# Tuning a nanobody against a Bacteroidota dehydrogenase

A single tryptophan sits in a helix of this binding site, in the company of several phenylalanines and tyrosines and a scattering of charged residues. The target is a dehydrogenase from Bacteroidota, possibly just one domain of it, and the binder is a nanobody.

Target sequence: MKQQLTVTIVCIGTLLSFTKKNKTMEIEKIKNTITHNYVHGAFNETNIEAFKHTFHPEFSIINIQENGSFFLFTRDMWIDVLQKRKKDKSFDYSSIALTPKYKHVDITANKASVTLDLLLNDKVVYTDFLLLIKVEDDWKIVSKIYHEH

Starting nanobody: QVQLVESGGGLVQAGGSLRLSCAASGFTSSTPNMAWFRRAPGKEREFVAAISGINGSTYYTDSVKGRFTISRDHAKNTVSLQMNSLRPEDTAVYYCARLRHPLFPEYEGFFDYWGQGTRVTVSA

All structures and binding outcomes here are computational estimates, and none has been measured. Residues are numbered sequentially along each chain, not by an antibody scheme. Each design mutates the nanobody's binding loops (CDR1, CDR2 or CDR3) and is compared with the baseline, the best design so far.

## Design 1: P105Y

Q: Pro105 in CDR3 has no stable contact with the target. What happens when it becomes tyrosine?

A: Predicted affinity is higher, and P105Y enters the baseline. Tyr105 makes no lasting contact either, but binder Ile54 now rests against target Val125. Removing proline may relax the loop, though the contacts do not establish a cause.

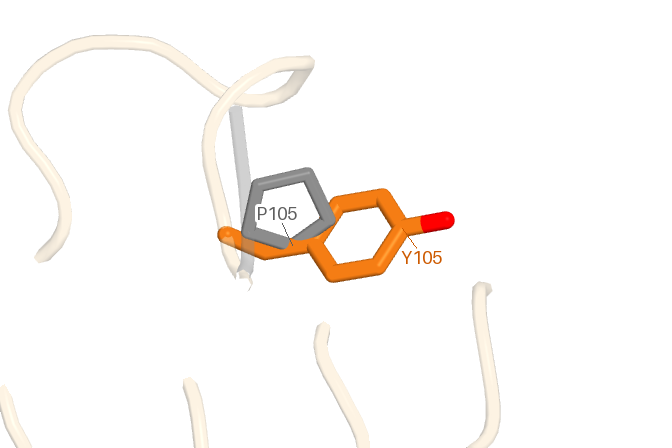
P105Y, with the old side chain gray and the new one orange; target residues, blue in other close-ups, are too distant to be drawn. In every panel, a dashed line is a polar contact in that particular model; the description keeps to bonds found in a majority of the models.

## Design 2: R98Y+Y107I

Q: In CDR3, Arg98 forms a salt bridge with target Glu148, and Tyr107 lies against target Phe71, Phe73 and Met77. How do tyrosine at 98 and isoleucine at 107 compare?

A: The design ranks about the same, so the baseline stays. Tyr98 hydrogen-bonds to Glu148, while Ile107 keeps both phenylalanines and trades Met77 for target Val81. Elsewhere, binder Glu106 loses its salt bridge to target Lys84, and binder Leu103 gains a backbone hydrogen bond to target Arg85. Gains and losses may roughly cancel.

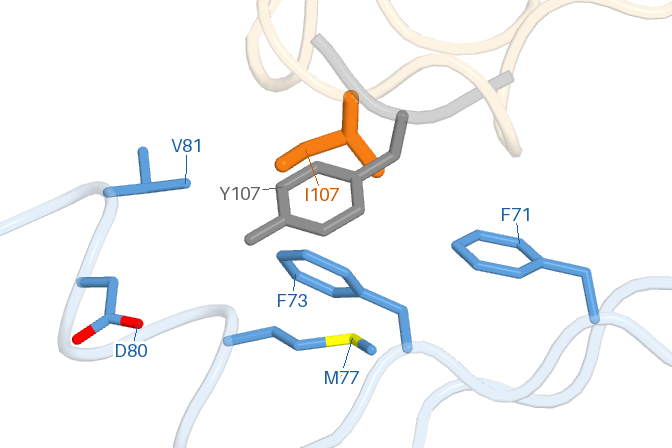
Y107I with target Phe71, Phe73, Met77, Asp80 and Val81.

## Design 3: P32K+N33I+S57I

Q: In CDR1, Pro32 has no regular partner and Asn33 hydrogen-bonds to target Glu148. Ser57 in CDR2 grazes target Ser95. What follows from lysine, isoleucine and isoleucine, respectively?

A: Predicted affinity is far lower, and the mutations are dropped. The nanobody can no longer be placed reliably on the target. Isoleucine's side chain cannot replace Asn33's hydrogen bond, which is one possible cause, but any of the three mutations could contribute.

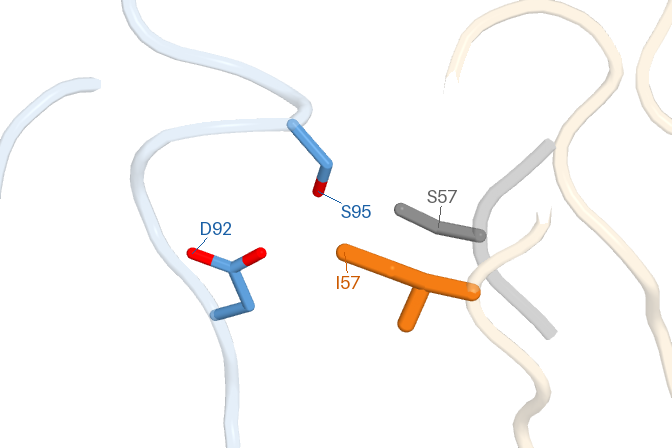
S57I beside target Asp92 and Ser95.

## Design 4: R100Q

Q: Arg100 in CDR3 hydrogen-bonds to the backbone of target Ile64. How does a shorter, neutral glutamine fare?

A: It ranks higher and is carried forward. Gln100 hydrogen-bonds to target Asn63 and, through its backbone, to target Tyr146. Binder Phe104 also reaches target Ile61, and binder Tyr107 bonds to target Asp80. An amide both donates and accepts hydrogen bonds, which may suit this polar spot better than arginine's bulky charged tip.

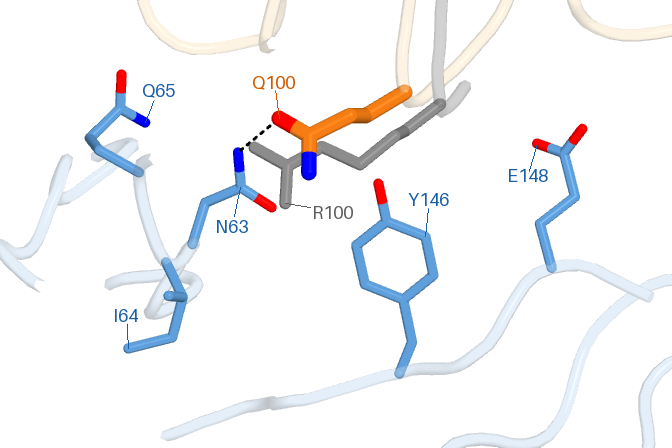
R100Q among target Asn63, Ile64, Gln65, Tyr146 and Glu148.

## Design 5: N33V+Y113M

Q: Asn33 in CDR1 bonds to target Glu148, and Tyr113 in CDR3 leans on target Glu66. What if they become valine and methionine?

A: The design ranks far lower and is set aside. Neither new residue holds a steady contact, and binder Ile54 loses its packing against target Val125, Tyr126 and Glu148, although a few contacts appear elsewhere. Both designs that replace Asn33 have fallen sharply, suggesting that its bond matters, but neither tests it alone.

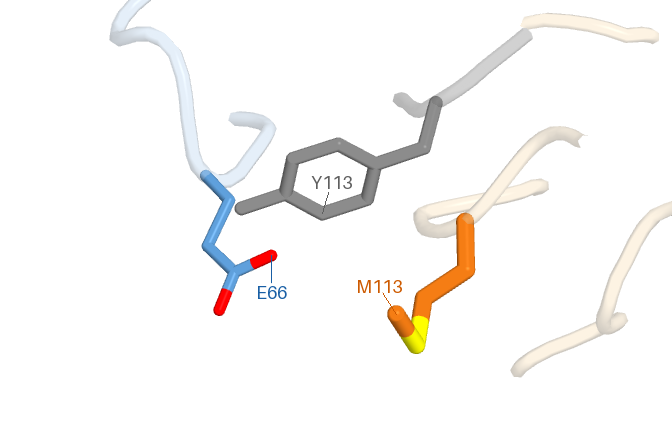
Y113M next to target Glu66.

## Design 6: Y59L

Q: Tyr59 in CDR2 lightly brushes target Phe91 and Ser95. What does leucine do here?

A: Predicted affinity is far lower, so Tyr59 stays. Leu59 has no persistent contact, and the hydrogen bond from binder Gln100 to target Asn63 disappears amid other shifts. Leucine may lack the reach and flat face needed beside Phe91. A light contact in a model need not mean a dispensable residue.

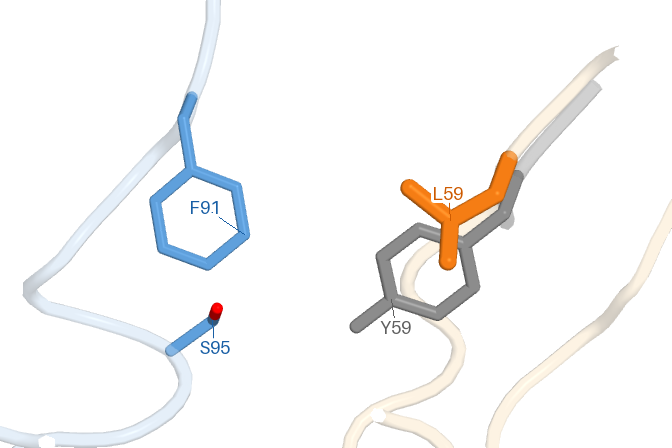
Y59L with target Phe91 and Ser95.

## Design 7: G53S+P102V+F111L

Q: Gly53 in CDR2 has no stable target contact. In CDR3, Pro102 skims target Tyr126 and Glu148, and Phe111 just reaches target Gln65. What comes of serine, valine and leucine, in that order?

A: The trio ranks higher and becomes the baseline. The new residues still make little or no contact, but binder Tyr59 settles against target Phe91, and binder Phe110 against target Tyr146. The benefit may come from loop adjustments that seat neighboring rings, and no single mutation can be credited.

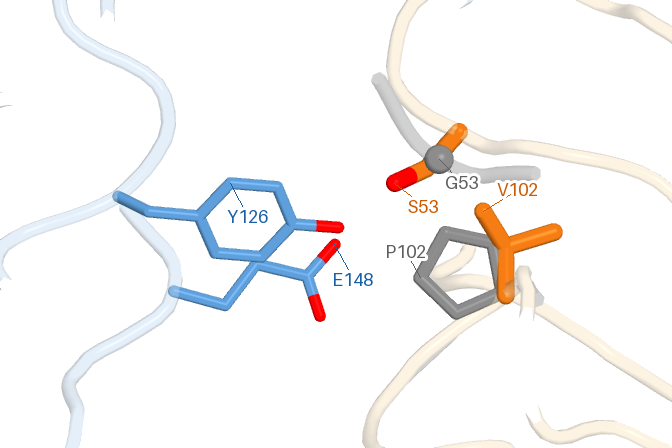
P102V and G53S with target Tyr126 and Glu148.

## Design 8: D112H

Q: Asp112 in CDR3 sits against target Glu66, another acidic residue. What is the effect of histidine?

A: Predicted affinity is lower, and the baseline keeps Asp112. His112 only grazes target Ile64 and Gln65. Binder Gln100 loses its hydrogen bonds to target Asn63 and Ile64, and binder Tyr107 loses one to the backbone of target Met77. Separating like charges sounds helpful, but the larger ring may displace CDR3.

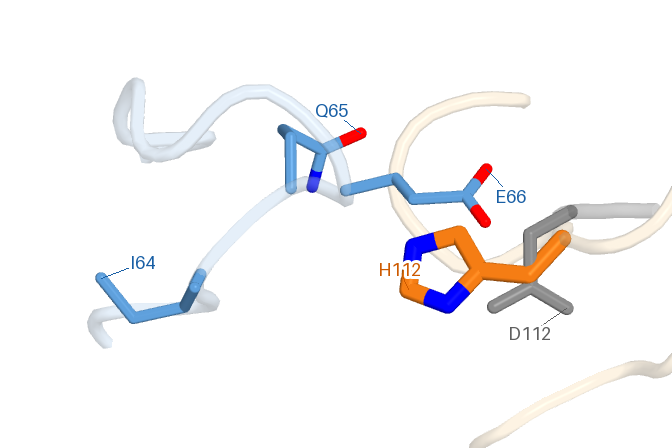
D112H near target Ile64, Gln65 and Glu66.

## Design 9: N55V

Q: Asn55 in CDR2 hydrogen-bonds to the backbone of target Ser95. How does valine compare?

A: This design ranks lower and is not kept. Val55 packs against target Leu120 instead, while binder Tyr59 picks up a bond to Ser95 and binder Asp62 comes close to the like-charged target Asp88. The new hydrophobic contact probably does not repay the loss of asparagine's hydrogen bond.

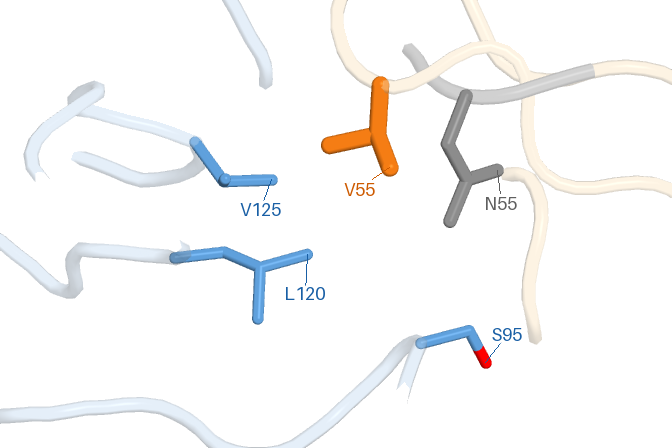
N55V with target Ser95, Leu120 and Val125.

## Design 10: I54Y+L103A

Q: Ile54 in CDR2 rests on target Val125, and Leu103 in CDR3 on target Phe43 and Ile96. What happens when the first grows to tyrosine and the second shrinks to alanine?

A: Predicted affinity is higher, and both join the baseline. Tyr54 keeps Val125 and adds packing and a hydrogen bond with target Glu148. Ala103 keeps Phe43 and makes a backbone hydrogen bond to target Arg85. Binder Tyr59 and His101 gain bonds to target Ser95 and Tyr126, respectively.

Tyrosine's ring and hydroxyl plausibly suit a patch that is part hydrophobic and part acidic, while alanine may let the backbone approach. Their separate contributions are unknown.

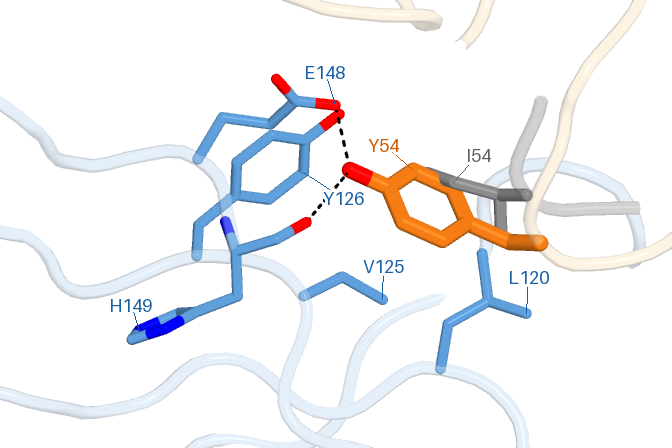
I54Y among target Leu120, Val125, Tyr126, Glu148 and His149.

## Design 11: G109F

Q: Gly109 in CDR3 uses its backbone to hydrogen-bond with target Asn63. What does phenylalanine bring?

A: The design ranks far lower, so glycine remains. No dependable binding arrangement emerges. There may be no room for a ring near target Gln65 and Phe71, or the loop may need a backbone shape that glycine adopts most easily.

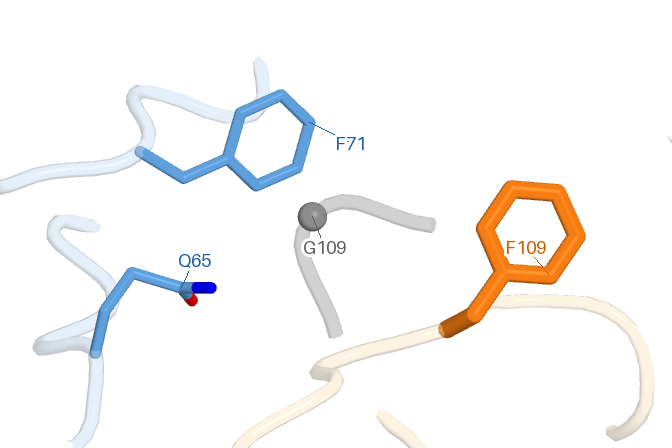
G109F laid onto the earlier design's pose, with target Gln65 and Phe71.

## Design 12: Y54R

Q: Tyr54 in CDR2 contacts target Val125 and Glu148 and hydrogen-bonds to the latter. What changes with arginine?

A: Predicted affinity is essentially unchanged, and the baseline keeps tyrosine. Arg54 lies along target Leu120 and Val125 and bonds to the backbone of target His149, with no salt bridge to Glu148. Both side chains offer a large packing surface and a polar tip, which may explain the tie.

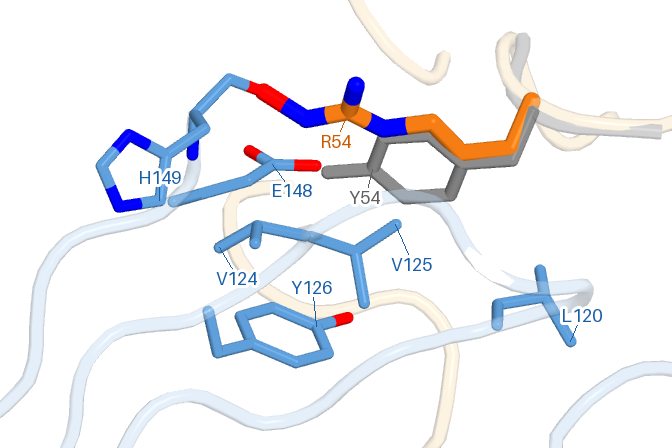
Y54R with target Leu120, Val125, Glu148 and His149.

## Design 13: Y59F

Q: Tyr59 in CDR2 now packs against target Phe91 and Ser95 and hydrogen-bonds to Ser95. What if phenylalanine takes its place, removing the hydroxyl?

A: The two rank about level, leaving the baseline as it is. Phe59 loses the bond but keeps both packing partners and adds target Ile96. Set beside the earlier leucine result, this suggests that the aromatic ring matters more than the hydroxyl.

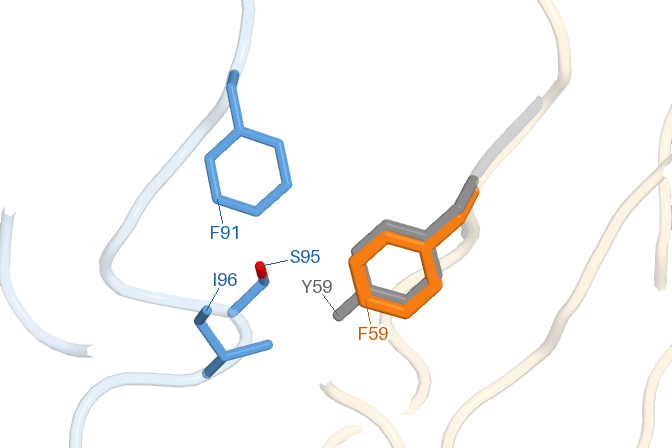
Y59F beside target Phe91, Ser95 and Ile96.

## Design 14: Y54D+S57N+F110P

Q: In CDR2, Tyr54 engages target Val125 and Glu148, and Ser57 brushes target Ser95. Phe110 in CDR3 nestles among target Asn63, Phe71, Phe73 and Tyr146. How do aspartate, asparagine and proline fare in their places?

A: Predicted affinity is far lower, and none is retained. The modelled complex is too uncertain to read contacts from. Aspartate could repel Glu148, and proline removes a well-surrounded ring while constraining the backbone, but the three effects cannot be separated.

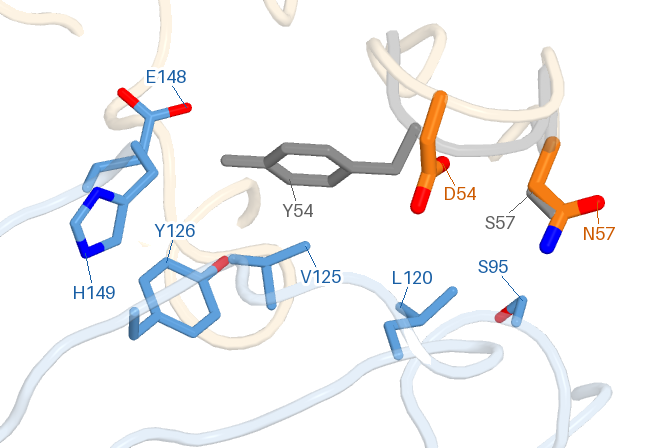
Y54D and S57N laid onto the earlier design's pose, with target Ser95, Leu120, Val125 and Glu148.

## Design 15: V102S+A103R+G109R

Q: In CDR3, Val102, Ala103 and Gly109 make backbone hydrogen bonds to target Tyr126, Arg85 and Asn63, respectively, and Ala103 also touches target Phe43. What results from serine at 102 and arginine at the other two?

A: The design ranks far lower, and the baseline stands. Its position on the target cannot be predicted with confidence. Arg103 might be repelled by Arg85, and Arg109 might crowd the interface, as suspected for phenylalanine there. Ser102 could also play a part.

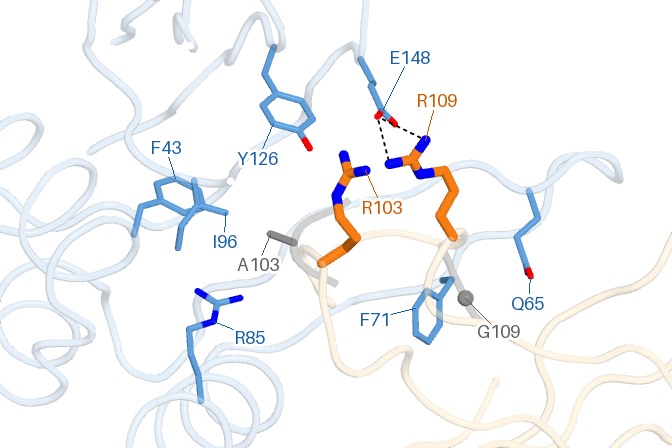
A103R and G109R with target Phe43, Gln65, Phe71 and Arg85.

## What this target wants from a binder

The best design overall is Design 10, which carries G53S+I54Y+R100Q+P102V+L103A+P105Y+F111L. Its predicted affinity is far higher than the starting nanobody's, and its interface is modelled with confidence.

Final nanobody: QVQLVESGGGLVQAGGSLRLSCAASGFTSSTPNMAWFRRAPGKEREFVAAISSYNGSTYYTDSVKGRFTISRDHAKNTVSLQMNSLRPEDTAVYYCARLQHVAFYEYEGFLDYWGQGTRVTVSA

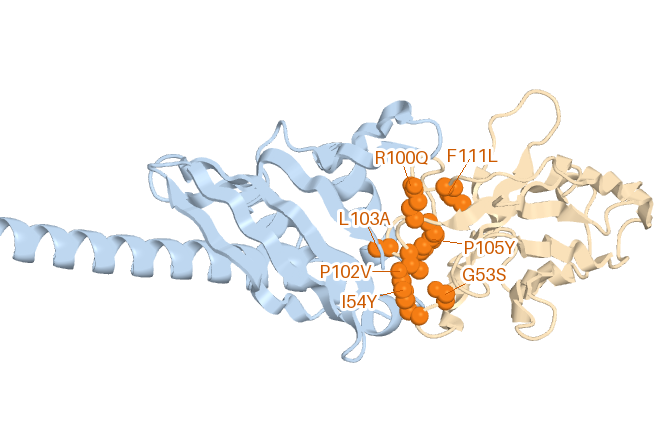
The whole final complex, with the target pale blue, the binder pale orange and side chains that differ from the start as orange spheres.

The predictions favor a CDR3 that meets the target's aromatic surface with rings of its own. Binder Phe104 lies against target Phe43, Ile61, Phe73 and Trp78, the site's tryptophan. Binder Tyr107 and Phe110 share target Phe71 and Phe73, while binder His101 meets target Phe43, Tyr126 and Tyr146. These roles rest mainly on modelled contacts, and isoleucine at 107 is tolerated alongside R98Y.

Around that core, the favored binder has glutamine at 100 and glycine at 109, both bonding to target Asn63, and it accommodates a small alanine at 103. In CDR2, the predictions favor a large side chain with a polar tip at 54, a hydrogen-bonding asparagine at 55 and an aromatic ring at 59. Binder Asn33, facing target Glu148, and binder Asp112 and Tyr113, facing target Glu66, appear worth keeping.

The clearest things to avoid, each tested alone, are a bulky residue at 109, leucine at 59, valine at 55 and histidine at 112. Hydrophobic residues at 33, aspartate at 54, arginine at 103 and proline at 110 are also suspect, though they rank lower only as parts of combinations and are untested singly.